The target is prefoldin subunit 6 from Mamiellaceae, part of a chaperone complex that assists protein folding. The site examined here combines helical surfaces with an adjoining strand and its loops, and the binder is a 125-residue nanobody, numbered sequentially rather than by an antibody scheme. All structures and binding outcomes were computed, and none was measured.

Target sequence: MGSAFKSMQDKLAVESNDFQALQKDLNRSMSNRQQFVQQYNENDMVFKELEKLEEDANVFKLIGPVLIKQDLVEAKSNVGKRLEFITNETERLDKMVKSLENKQETKHREITELQKKVQALAAQQA

Starting nanobody: QVQLVETGGGLVQAGGSLRLSCAASGRTSSIRYMAWFRQAPGTEREFVALISRGGSTYYADSVKGRFVISRDNDKNMAYLQMNSLKSEDTAIYYCGAATKGFSSDGIIYIAFDYWGQGTQVTVSS

The predicted pose of the binder on its target:
């Protein structure tokens, strides 16, 4: 059991940990993206229901214990701005997911090459 | 369809009390909120009190502490107990029902789609 073999095995462990950190970041970004997709669907339903109301509809906004008369045009605008924000965040997360996928693929190739070196070194030590 | 009928209006002296009733009929299981509004001559209809199906209550600042809204889900009734009445409480009181509530990010939008005919409350000094 030479120190060169041990040193190479330690490098492989570090690189494998880095790969797993990338996978963790990728999973987090995909989970965040799915949450925004769900929020979009909920807000889109609200927007569509507000669009069905007559111009003179008596609409109120209930926030916790507070009831506030709500102008219908303002309600549509506020929900529309929320939809815009969600769309922008989903696009940002799509770019992040793609970047993480590319980094993970590169790291995978590096680990594969390092595994071959470790195997070759093990054969030399035998 | 939902129909609403208000009763209990009348003439009362300042400082007195009056109880309004609102009877709902038709597809009453679809009602999520019941509310009282009022309108004095030359003014817009204003919110007075609201009650959810679960019994949560909300009041306009002008009536808080003096008026109490309640409901009897079995009888499909909403009530407005009006105490310590003032001349400025004089108005036609309307019962409203909302069958729609839209929720997003902890905000509920309530649209009142059914109304009663109104009942007159007159507070004399």

In the starting model, the binder's CDR3 made backbone hydrogen bonds to target N58, F60 and L62 and reached across to the helices. CDR2 and framework residues lay against target F60, L62, P65 and L67. Each mutant was made from, and compared with, the baseline, meaning the best design up to that point. All changes were in the binder.

## Mutant 1

With F102L written out in place as F102→L + S104→Y + Y109→H + F112→K, the design came out far behind in the prediction. It could not be placed reliably on the target. The binder's F102 had rested on target V46 and E49, S104 had hydrogen-bonded to N43, Y109 had lain among V46, K61, Q70, A75 and V79, and F112 had covered F60. More polar residues at 109 and 112 may have suited these largely nonpolar surfaces poorly.

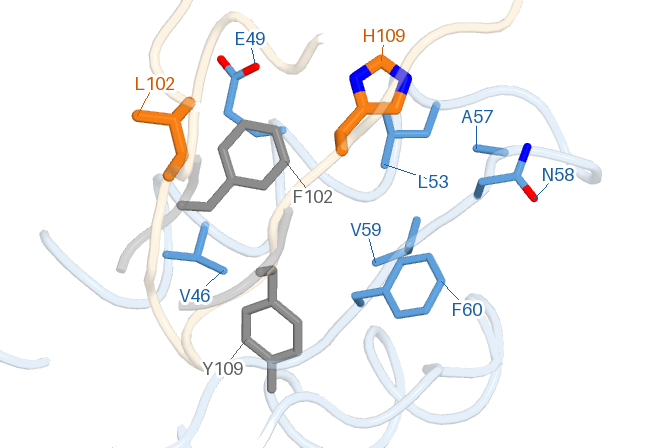
Y109→H and F102→L laid onto the earlier pose near target V46, E49 and F60, with old side chains gray, new ones orange and target residues blue. In every panel, a dashed line is a polar contact in that particular model; the discussion ignores those that don't recur across predictions.

## Mutant 2

D105→W increased predicted affinity and became the baseline. The aspartate had formed a salt bridge with target R82. Tryptophan instead hydrogen-bonded to Q39 and lay against R82, F85 and I86, so broader nonpolar contact apparently outweighed the lost charge pair.

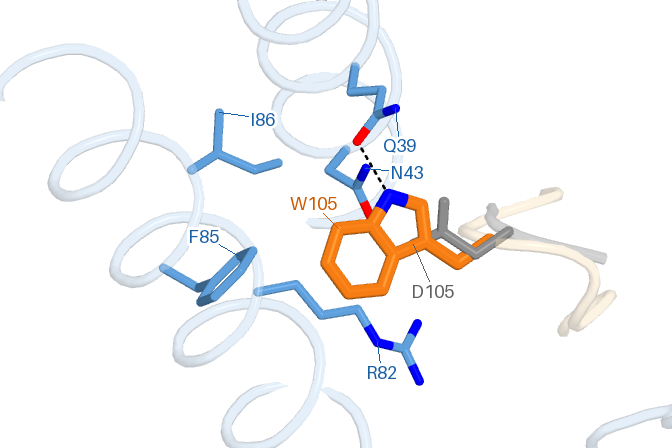
D105→W beside target Q39, R82, F85 and I86.

## Mutant 3

F102→L + A111→V was more likely to bind, by the model, and both changes were kept. Their target partners stayed the same: V46 and E49 for position 102, and L53 for 111. A closer fit of the aliphatic side chains is plausible, but the contacts did not explain the gain.

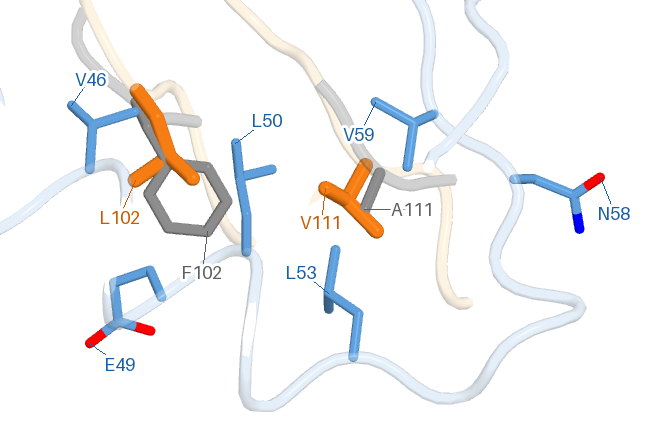
F102→L and A111→V near target V46, E49 and L53.

## Mutant 4

Predicted affinity fell sharply with S104→P + W105→D + I107→E + V111→S, and no dependable pose emerged. The binder's S104 had been hydrogen-bonding to target N43 and R82, which proline's side chain cannot do, and serine offered L53 less nonpolar surface than valine. The contacts of W105 around R82 and of I107 with K61 were also at stake, so no single cause could be assigned.

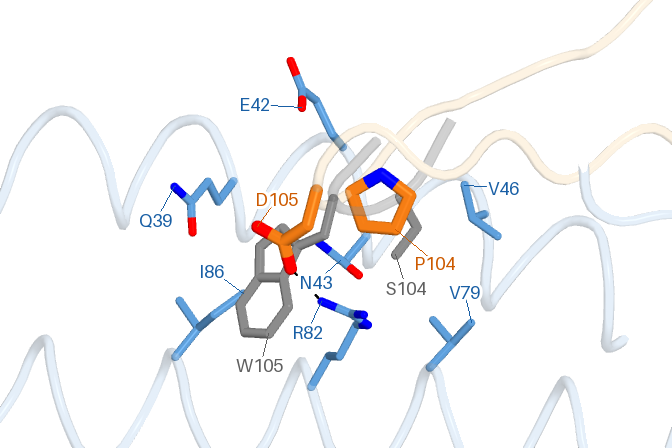
S104→P and W105→D near target Q39, N43 and R82.

## Mutant 5

Y33→F + Y109→W came out well behind in the prediction. Neither residue at CDR1 position 33 touched the target consistently. Tryptophan at 109 kept the tyrosine's packing partners and added target V46, but lost its hydrogen bond to R82, while the binder's S104 lost a backbone bond to the same arginine. Weaker anchoring at R82 may have contributed.

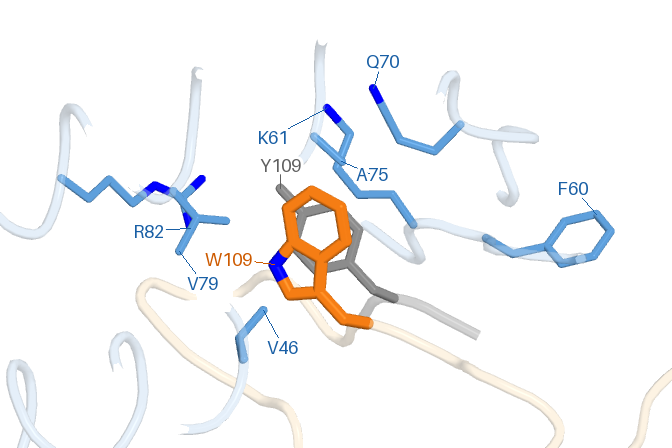
Y109→W among target V46, K61, V79 and R82.

## Mutant 6

L102→K + S103→D left the design much less likely to bind, by the model. Its placement was uncertain. Leucine had covered target V46 and E49, and serine had only grazed V46. Although lysine might pair with E49, two charges beside a valine, with aspartate also near target E42, were probably a poor exchange.

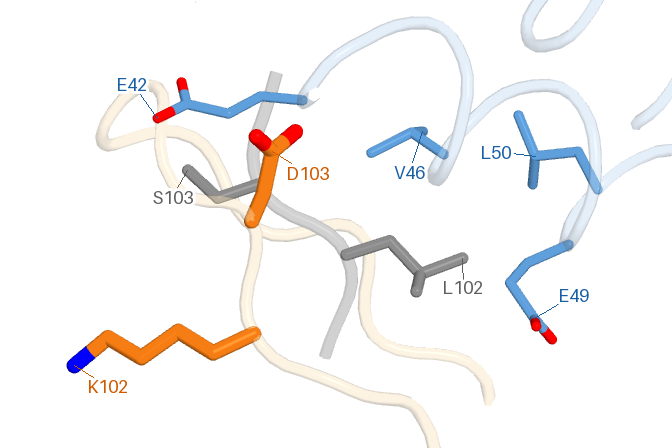
L102→K and S103→D laid onto the earlier pose near target E42, V46 and E49.

## Mutant 7

For S104→P + Y109→R, predicted affinity decreased steeply. The model found no convincing arrangement. Proline again removed the hydroxyl that had bonded to target N43 and R82. Arginine replaced a ring seated between K61 and V79, where its charge may have been repelled by target K61 and R82.

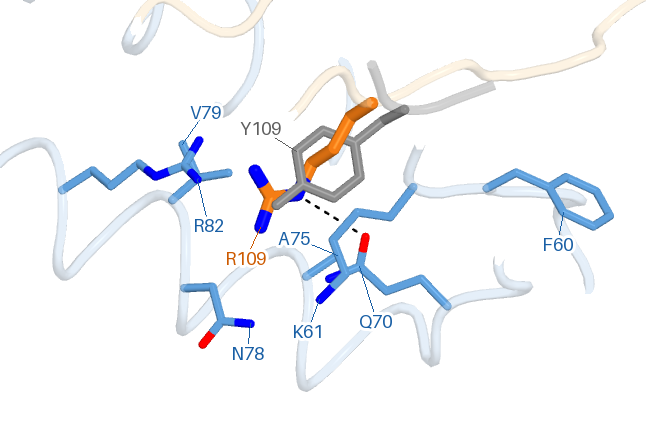
Y109→R near target K61, V79 and R82.

## Mutant 8

L102→T + W105→K + I107→D + Y109→R fell far behind in the prediction. Here too the pose was unresolved. Residues that had packed against target V46, F85, K61 and V79 all became polar or charged. Aspartate could in principle pair with K61, but lost nonpolar contact and positive charges near R82 may have dominated.

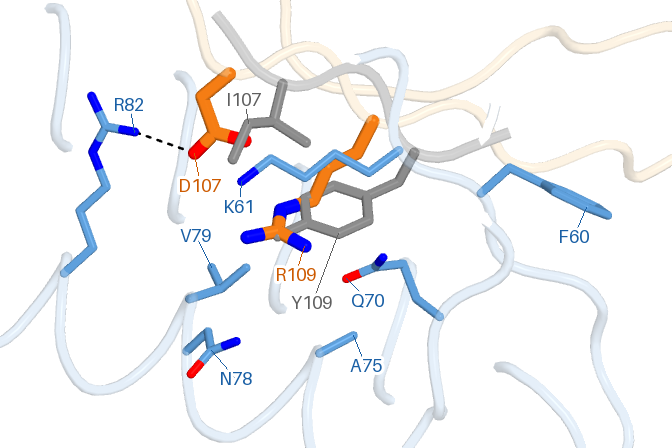
Y109→R and I107→D near target K61, Q70 and R82.

## Mutant 9

A98→V + W105→D + I107→E + Y109→W came out ahead in the prediction and replaced the baseline. The binder's D105 regained its salt bridge to target R82, while E107 turned simple packing on K61 into a salt bridge and also touched I63. W109 gave up the tyrosine's contacts with Q70 and R82 but added V46 and L50. Position 98 still had no stable target contact.

Elsewhere, the binder's Y33 reached target L62, F37 reached N58, K100 approached the like-charged K52, and S104 lost its hydrogen bonds. Since Y109→W had appeared in mutant 5, and the two acidic changes in mutant 4, their value seemed to depend on context. Perhaps the salt bridges compensated for the lost hydrogen bonds to R82.

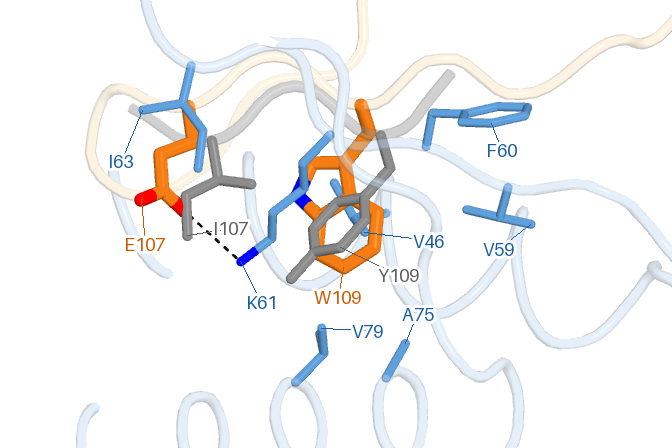
Y109→W and I107→E among target V46, K61, I63 and V79.

## Mutant 10

By the model, T99→R + L102→Y + E107→G + W109→Y was far less likely to bind. Glycine removed the salt bridge to target K61, and tyrosine at 109 no longer reached L50, V59 or A75, both plausible costs. Position 102 shifted from target M45 to V46 while keeping E49, and position 99 remained without a lasting contact.

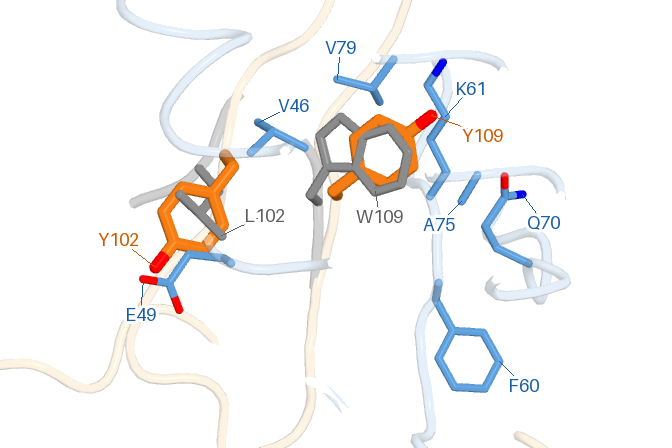
W109→Y and L102→Y near target V46, E49, K61 and V79.

## Mutant 11

Y33→G + F112→Y caused a large decrease in predicted affinity. No trustworthy pose was obtained. Glycine removed the ring that had rested on target L62 and may have loosened CDR1, while tyrosine added a hydroxyl to the ring facing target F60. Either could have been responsible.

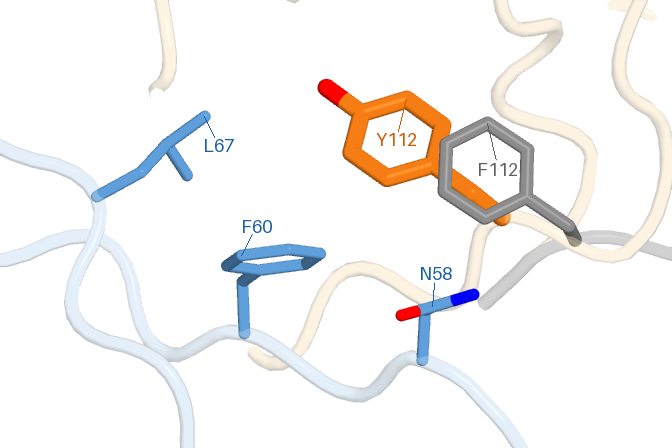
F112→Y near target N58, F60 and L67.

## Mutant 12

L102→I + S103→D finished far behind in the prediction. Isoleucine kept target M45 but traded E49 for E42 and V46, and the binder's Y33 and Y58 lost contact with target L62 and L67, respectively. Aspartate brushed target E42, suggesting charge repulsion, as in mutant 6.

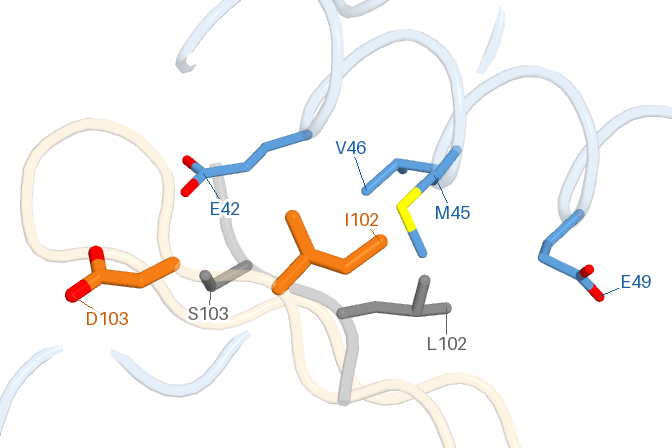
L102→I and S103→D beside target E42, M45, V46 and E49.

## Mutant 13

Predicted affinity decreased with I108→T + W109→Y. Threonine preserved the backbone hydrogen bond to target L62 but not the side-chain packing, and tyrosine retained only V46 and K61 of the tryptophan's partners. New polar links, from the binder's S104 to N43 and E107 to R82, apparently could not offset the lost nonpolar contact.

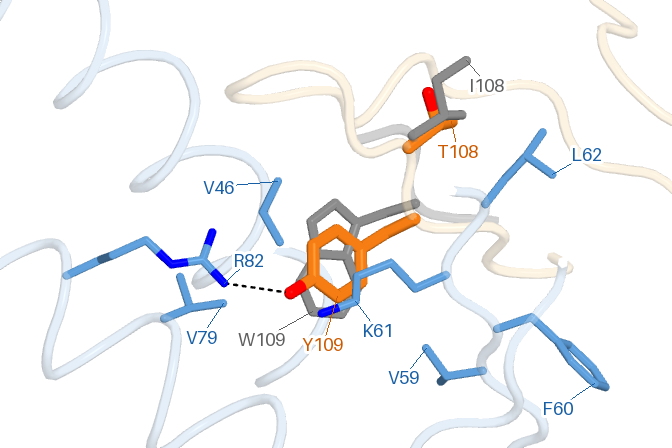
W109→Y and I108→T near target V46, K61 and L62.

## Mutant 14

Y58→W + L102→G + S103→G + I108→M was much less likely to bind, by the model. Tryptophan in CDR2 exchanged target L67 for P65 and hydrogen-bonded to the G64 backbone, while G103 bonded to N43. However, G102 lost the packing on M45 and E49, M108 kept only its backbone bond to L62, and W109 left L50. These losses, with a more flexible loop, probably outweighed the gains.

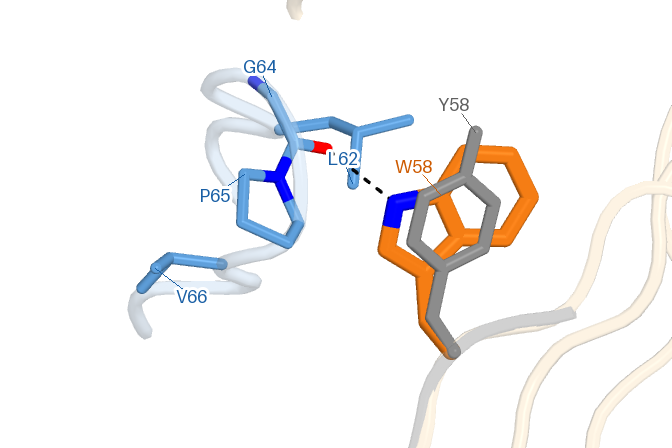
Y58→W near target L62, G64 and P65, with the old binder laid onto the new pose.

## Mutant 15

S103→T left predicted affinity essentially unchanged, and the baseline was retained. Serine had skimmed target E42 and V46, whereas threonine skimmed only E42, which the binder's S104 now also touched. This peripheral position seemed to tolerate either small, neutral residue.

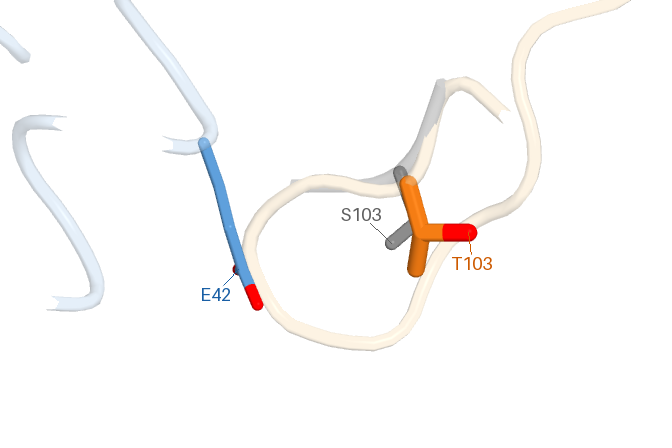
S103→T beside target E42.

## The resulting design

Mutant 9 was the best design overall, far ahead of the start in the prediction and with a confidently modelled interface. Its net changes were A98→V + F102→L + I107→E + Y109→W + A111→V.

Final nanobody: QVQLVETGGGLVQAGGSLRLSCAASGRTSSIRYMAWFRQAPGTEREFVALISRGGSTYYADSVKGRFVISRDNDKNMAYLQMNSLKSEDTAIYYCGAVTKGLSSDGEIWIVFDYWGQGTQVTVSS

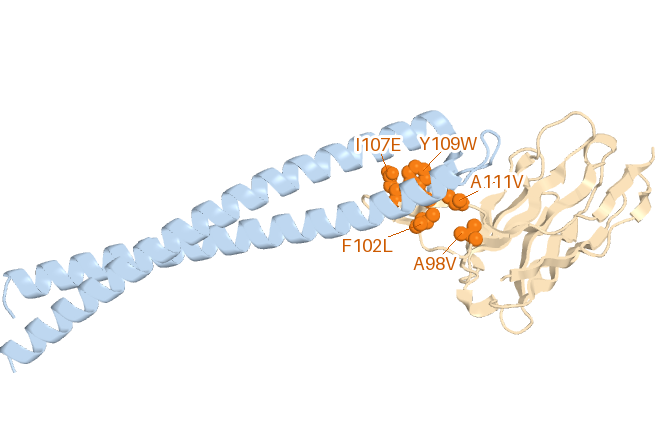
The final complex, with the target pale blue, the binder pale orange and side chains that differ from the start as orange spheres.

The predictions favored a CDR3 paired with the target strand, with the binder's I108 and I110 making backbone bonds to L62 and F60 and packing against them. The binder's Y33, F37, F47, L50, Y58 and F112 covered the nonpolar face formed by target F60, L62 and L67. A large aromatic residue at 109 filled the space bounded by target V46, L50, V59, K61, A75 and V79, while L102 against M45 and E49, and V111 against L53, supplied aliphatic contact.

Around this core, the favored design placed the binder's E107 at target K61, D105 at R82 and K100 at E49, although tryptophan had outperformed aspartate at 105 in the starting context. The predictions argued against charge at 102, 103 or 109, proline at 104, and shrinking the side chains at 33, 102 or 108. Because these changes were tested only in combination, each warning remains an inference.